Target, a glutaredoxin domain-containing protein from Chloroflexota: MTQPTSEIVMYTHPDCPFSAAAKMDYRRNKTPYTEIDLGQQPEKIPELTALTNGERITPVIVEGSQVTIGFKGQY

Starting design, a 92-residue minibinder: SAERRRAVRHLKNQIANPDDFFGDVSEPDWSDIVFALLGRIDLVPSSMLTKKERDKLRDILKKIISINNNAKSKRLKARGEDLISRIKRLLQ

Here is the predicted structure of the unmutated complex.
Amino acid sequence: MTQPTSEIVMYTHPDCPFSAAAKMDYRRNKTPYTEIDLGQQPEKIPELTALTNGERITPVIVEGSQVTIGFKGQY
Amino acid sequence: SAERRRAVRHLKNQIANPDDFFGDVSEPDWSDIVFALLGRIDLVPSSMLTKKERDKLRDILKKIISINNNAKSKRLKARGEDLISRIKRLLQ
Repeated sequence: MTQPTSEIVMYTHPDCPFSAAAKMDYRRNKTPYTEIDLGQQPEKIPELTALTNGERITPVIVEGSQVTIGFKGQY
Repeated sequence: SAERRRAVRHLKNQIANPDDFFGDVSEPDWSDIVFALLGRIDLVPSSMLTKKERDKLRDILKKIISINNNAKSKRLKARGEDLISRIKRLLQ
């Protein structure tokens, strides 16, 4: 195993200000992530609700097995 | 409604954590923030904010005006002015 790679996935919504804040923070720190914009891909909403125990909450940030609800605890 | 309750909660949290939204903002980030706020700000009745929260929002409005004055994009400045106008109405 030469080098493990960790991918960060962020579920966002354009009407969610904390999604905007999270994206701003990641861009400022140059932390790469893959965005799943639920306004553009509403078919991905079941993926989100599986992570949030049924709640439509954004942002949700996934890194490996670690799931973070909200941005600095805000949503 | 659930949408109104969510919008109220979002604004209260932004009031409580202003640096996460209005501190040292780049132009692309400002565009995202303005878009998100315009989508929900009209759902918030002024009666749902305490006096302390309204006072904090008045301080935040000063930051919003300053950020928007520095925006380069004509379209973004216009959307920021729309947001400013809506916040002023909320604060009457």

The site centered on a helical stretch of the target, where nonpolar P17, F18, A20, A21 and M24 lay alongside positively charged K23, R27 and R28. Target loops added P14, D15, C16, R56, F71, K72, Q74 and Y75. The starting binder met this surface with helix 1 (R9, H10, N13, Q14), a loop (D20, F21, G23, D24) and helix 2 (D29, D32, I33, F35, A36, R40). None of these binders was made or assayed, and all structures and outcomes are computed.

Round 1 changed D to G at position 29, in the binder's helix 2, and the variant ranked lower than the start. D29 had rested against target M24 and formed a salt bridge with target R27. With glycine, the binder could not be placed reliably. Glycine offers neither interaction and tends to loosen helices, so either effect may have contributed.

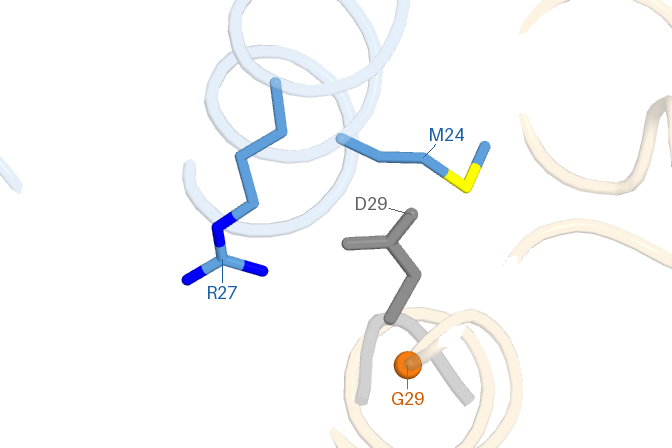
D to G at position 29, laid onto the earlier design's pose, with the old side chain gray, the new residue orange, and target M24 and R27 blue. Each close-up shows one of several predicted models, with close polar atoms joined by dashes; only those that persist from model to model count as bonds in the text.

Round 2, D to W at position 32 in helix 2, was disfavored by the calculation. The aspartate had paired with target R27, while the tryptophan variant had no well-defined binding mode. A bulky neutral ring was probably a poor substitute for an acid facing a positive charge.

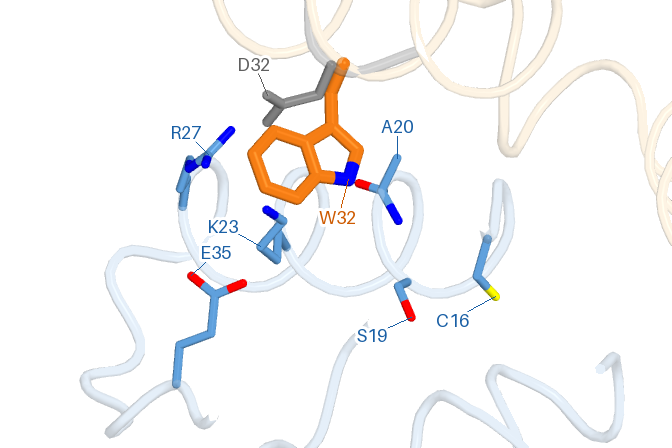
D to W at position 32, overlaid on the earlier design's pose, with target residues including A20, K23 and R27.

In round 3, P to E at position 28 outperformed the start in silico and became the running best. The proline, in helix 2, had only grazed target R27. Glutamate lay against that arginine and formed a salt bridge with it. The added charge pair is the likeliest reason for the gain, though removing proline may also have affected the helix.

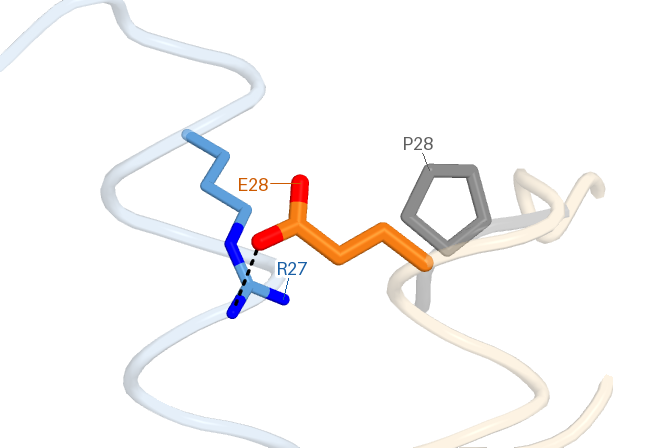
P to E at position 28, beside target R27.

Round 4 tried R to I at position 40, which is expected to give a weaker binder than the running best. From helix 2, R40 had hydrogen-bonded to the backbone of target D15. The shorter isoleucine side chain cannot donate such a bond, and it merely brushed target D15 and P17. Elsewhere, binder H10 lost its packing against target F18, and the backbone of binder G23 lost its hydrogen bond to target R28.

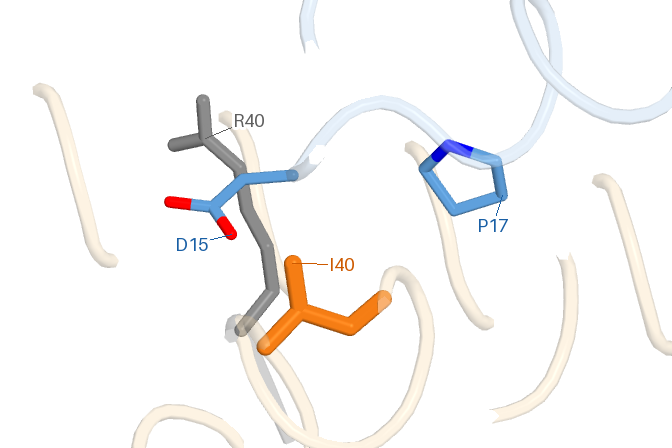
R to I at position 40, with target D15 and P17.

The mutation in round 5, I to W at position 33, was computed to be strongly unfavorable. In the running best, this helix 2 isoleucine had made light contact with target A20 and M24. Tryptophan left the complex without a dependable arrangement, which suggests that light contact did not mean there was room for a large ring.

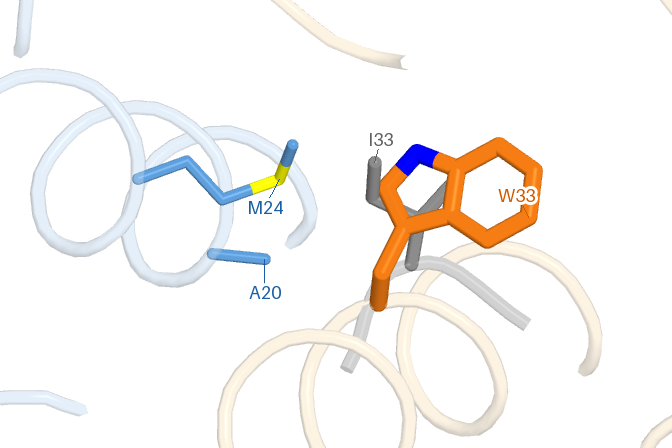
I to W at position 33, with target A20 and M24.

Round 6 changed A to F at position 36 and ranked far lower. The alanine's methyl group had sat against target P17, and no trustworthy placement emerged for the phenylalanine variant. Helix 2 probably passed too close to the target here to admit an aromatic side chain.

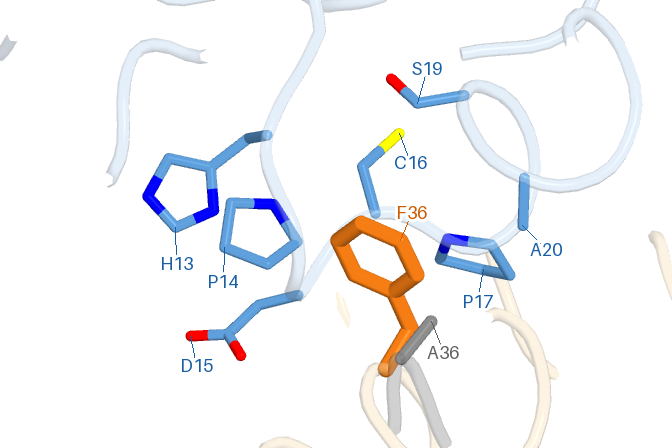
A to F at position 36, laid onto the earlier design's pose, with target residues including P14, D15, C16 and P17.

Round 7, A to W at position 36, underperformed the running best by a wide margin in silico. The fit of alanine against target P17 again gave way to an uncertain complex. The shared outcome of both aromatics pointed to a size limit at this position.

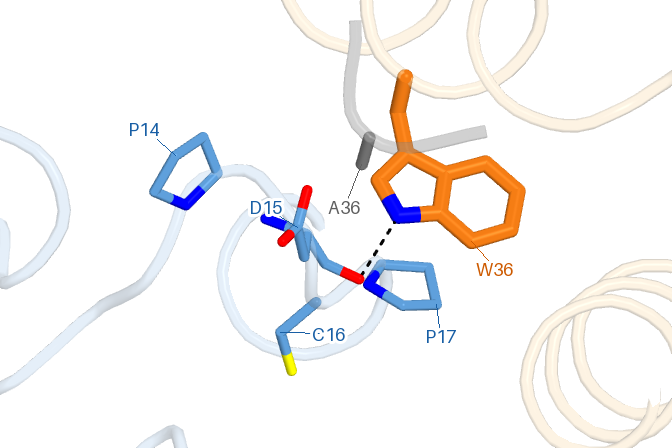
A to W at position 36, with target P14, D15, C16 and P17.

In round 8, F to A at position 21 gave what is expected to be a much weaker binder. F21 had reached from the binder's loop to cover target P17, F18 and A21. Without the ring, the prediction did not settle on a binding mode, consistent with F21 acting as a hydrophobic anchor.

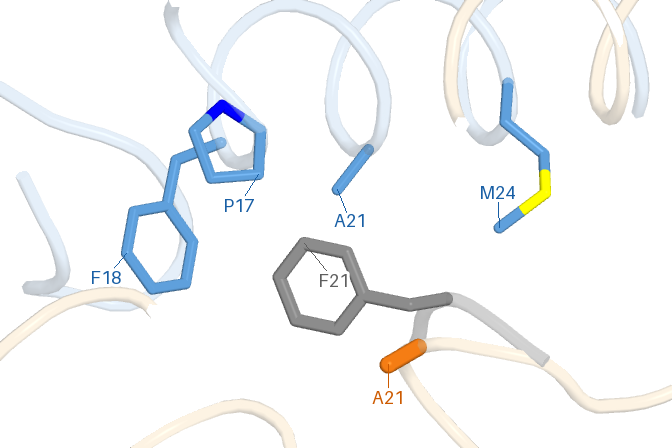
F to A at position 21, with target P17, F18, A21 and M24.

Round 9 changed F to T at position 35, ranked far higher, and was carried forward alongside E28. Both the old and the new side chain rested on target P14 from helix 2, and the backbone hydrogen bond between binder G23 and target R28 was lost. These changes do not explain so large a gain. Possibly the smaller residue let the helix sit more comfortably against the target's loop.

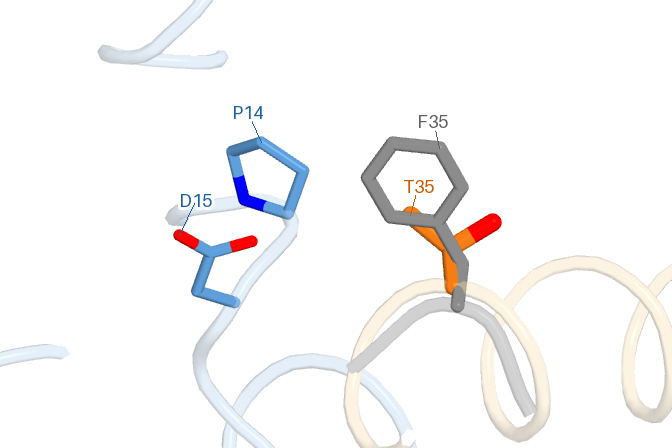
F to T at position 35, with target P14 and D15.

Round 10, D to E at position 32, was computed to be unfavorable. In the running best, D32 had bridged to target K23 and R27 while touching target A20. Glutamate kept both salt bridges but gave up the A20 contact. Binder R9 gained packing against target Y75, whereas a hydrogen bond between the backbones of binder A36 and target P14 disappeared. Since the charge was unchanged, the extra length may have nudged helix 2 out of place.

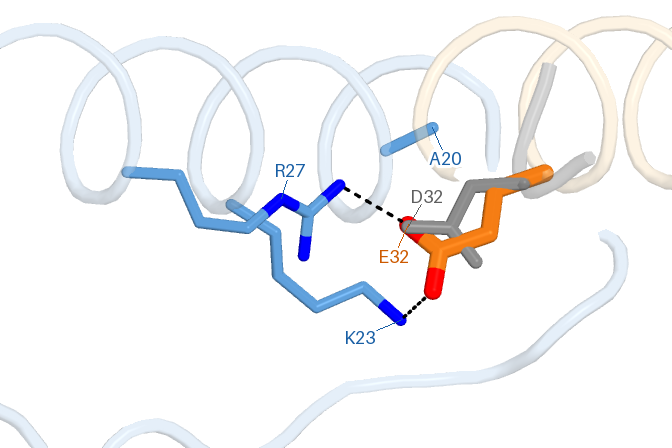
D to E at position 32, with target A20, K23 and R27.

Round 11 tried F to V at position 21, which the calculation heavily disfavored. Where phenylalanine had spanned target P17, F18 and A21, valine yielded no convincing complex. Taken with the alanine result, this suggested that being nonpolar was not enough, and that the patch called for the reach or flat face of a ring.

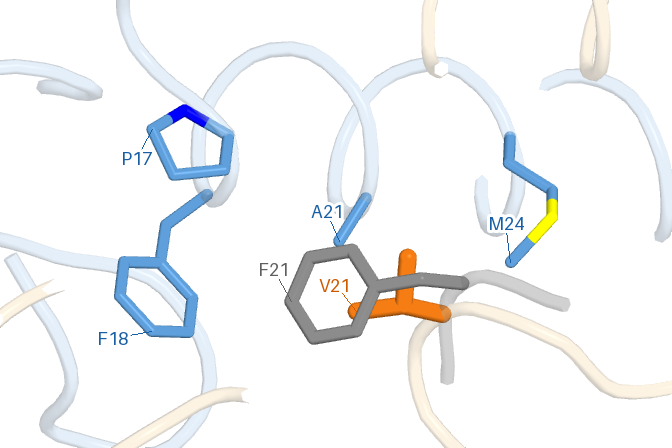
F to V at position 21, with target P17, F18, A21 and M24.

With D to L at position 29, round 12 ranked far below the running best. The aspartate had contacted target M24 and paired with target R27, and the leucine variant could not be positioned with any certainty. Leucine suits helices and could in principle pack against methionine, so the missing carboxylate is the simplest explanation covering both this variant and the glycine one.

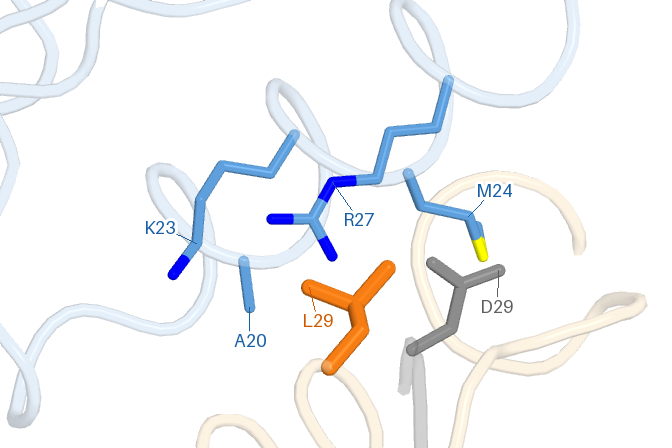
D to L at position 29, with target A20, K23, M24 and R27.

Round 13 changed R to Y at position 6, in helix 1, and underperformed in silico. R6 had only skimmed target I57 and Y75, and tyrosine made no lasting contact with the target. The ring apparently found nothing to rest on, although such faint contacts say little about the cause.

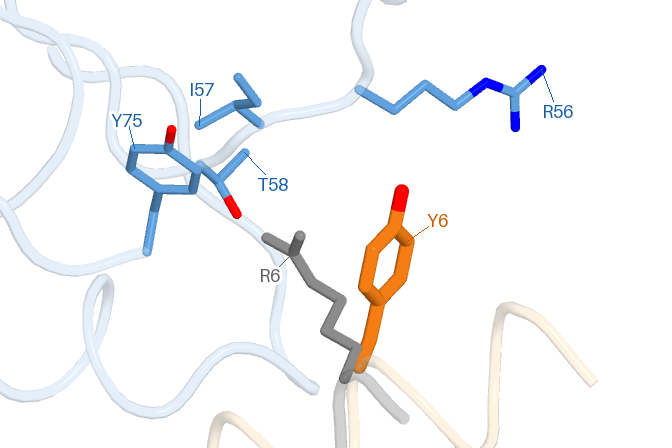
R to Y at position 6, with target R56, I57, T58 and Y75.

The round 14 variant, D to Y at position 32, is expected to be a far weaker binder. Aspartate had fitted against target A20 and paired with target K23 and R27, while tyrosine left the binding geometry unresolved. Tryptophan, glutamate and tyrosine had now all fallen short here, implying that both negative charge and a short side chain mattered.

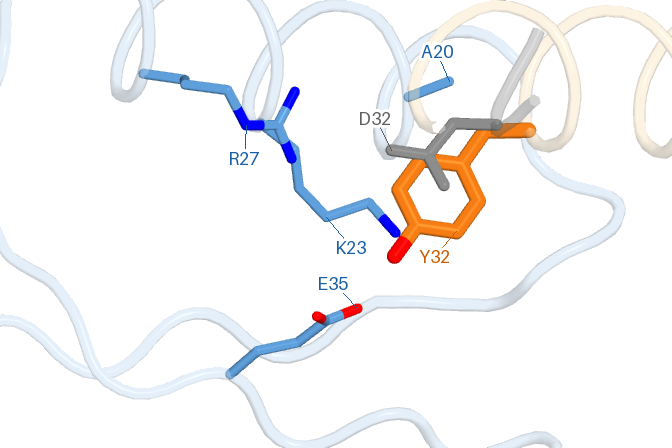
D to Y at position 32, with target A20, K23, R27 and E35.

In round 15, Q to R at position 14 was computed to be highly unfavorable. The helix 1 glutamine had lain against target P17, and arginine produced no reliable model of the complex. A long, charged side chain may have been hard to accommodate beside this nonpolar part of the target.

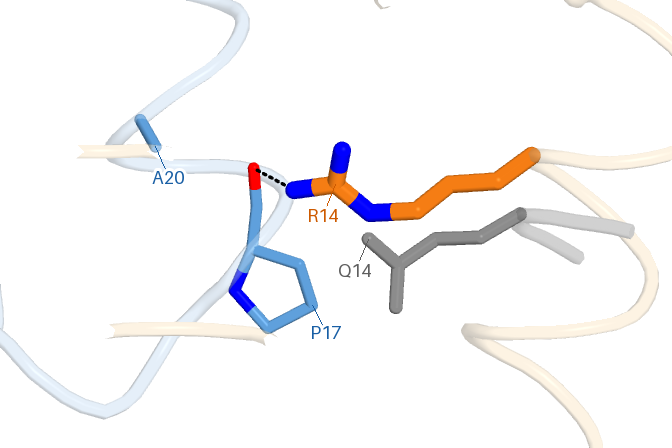
Q to R at position 14, with target P17 and A20.

Round 16, Q to F at position 14, was strongly favored by the calculation and joined E28 and T35 in the running best. Glutamine's packing against target P17 was replaced by only a glancing contact with target F18, and binder H10 lost its own packing there. Binder R6 came to rest against target R56, although this brought like charges together, as did the approach of binder E3 to target D15. The contacts do not account for the size of the gain. One inference that also fits the arginine result is that these surroundings preferred a nonpolar residue.

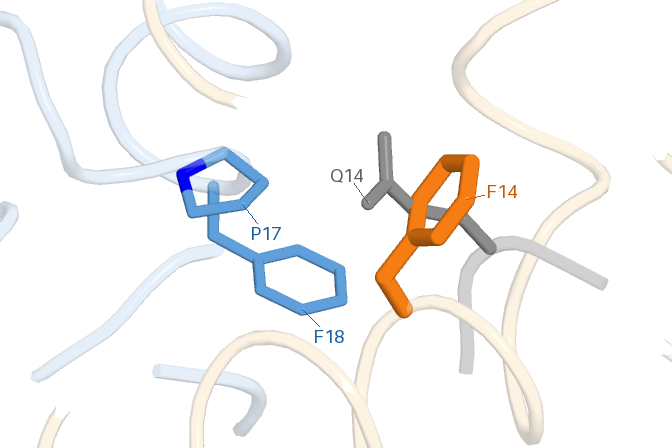
Q to F at position 14, with target P17 and F18.

Round 17 changed N to I at position 13, in helix 1, and ranked far lower. Asparagine had packed against target F18 and hydrogen-bonded to the backbone of target Y75. Isoleucine contacted target F18 and Q74 but could not supply that bond. Binder H10 regained target F18, yet binder R6 lost its packing with target R56, and binder N17 lost both its contact with target F18 and its hydrogen bond to target Q74. The added nonpolar contact apparently did not make up for the disrupted polar network.

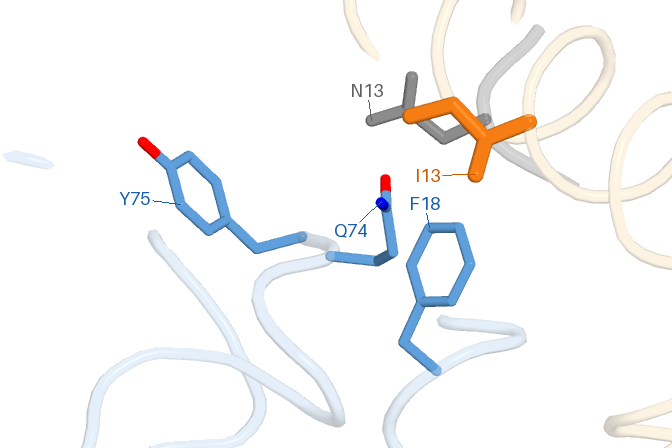
N to I at position 13, with target F18, Q74 and Y75.

In round 18, R to V at position 9 underperformed the running best in silico. From helix 1, R9 had lain along target Y75 and hydrogen-bonded to its backbone. Valine scarcely reached that tyrosine, and binder H10 lost its packing against target C16. Arginine's length and hydrogen-bonding tip probably both counted.

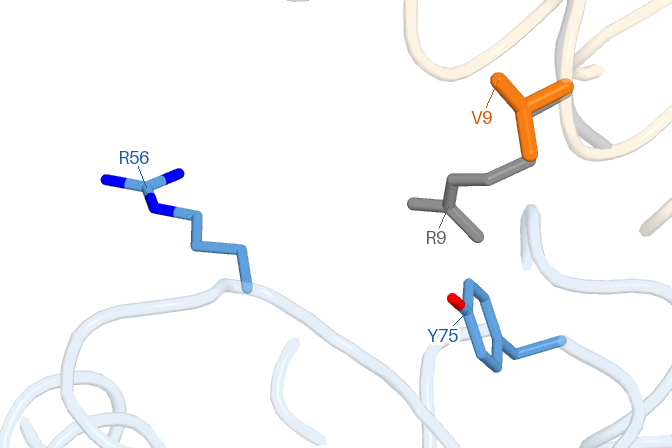
R to V at position 9, with target R56 and Y75.

The best design overall was that of round 16, which combined P to E at position 28, F to T at position 35 and Q to F at position 14. It ranked far higher than the start, and its interface was predicted with confidence.

Final sequence: SAERRRAVRHLKNFIANPDDFFGDVSEEDWSDIVTALLGRIDLVPSSMLTKKERDKLRDILKKIISINNNAKSKRLKARGEDLISRIKRLLQ

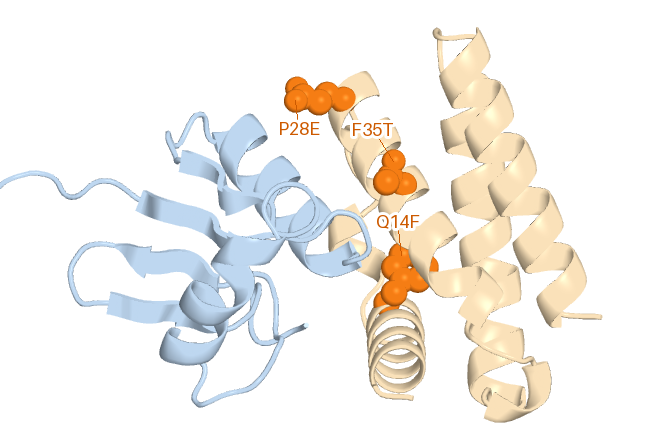
The whole final complex, with the target pale blue, the binder pale orange, and the side chains that differ from the start as orange spheres.

Against this target, the predictions favor a binder that covers the nonpolar patch at target P17, F18 and A21 with an aromatic ring, as binder F21 did and alanine or valine did not. Nearby, binder position 14 did best with phenylalanine and poorly with arginine. Facing target K23 and R27, the predictions favor a cluster of acids on the binder: glutamate at 28, aspartate at 29 and the short aspartate at 32. Along helix 2 they favor modest size, with isoleucine at 33 against target M24, threonine at 35 against target P14, and alanine at 36 tucked against target D15, C16 and P17.

Around this core, the predictions favor side chains that hydrogen-bond to the target's backbone: binder R9 and N13 to target Y75, and binder R40 to target D15, with which it also formed a salt bridge in the final model. Binder N17 and D20 added polar links to target Q74 and K72, respectively, though neither was varied. The changes to avoid, by these calculations, are shrinking the anchor at 21, removing the acids at 29 or 32, placing large rings at 32, 33, 35 or 36, and trading the hydrogen-bond donors at 9, 13 or 40 for branched nonpolar residues.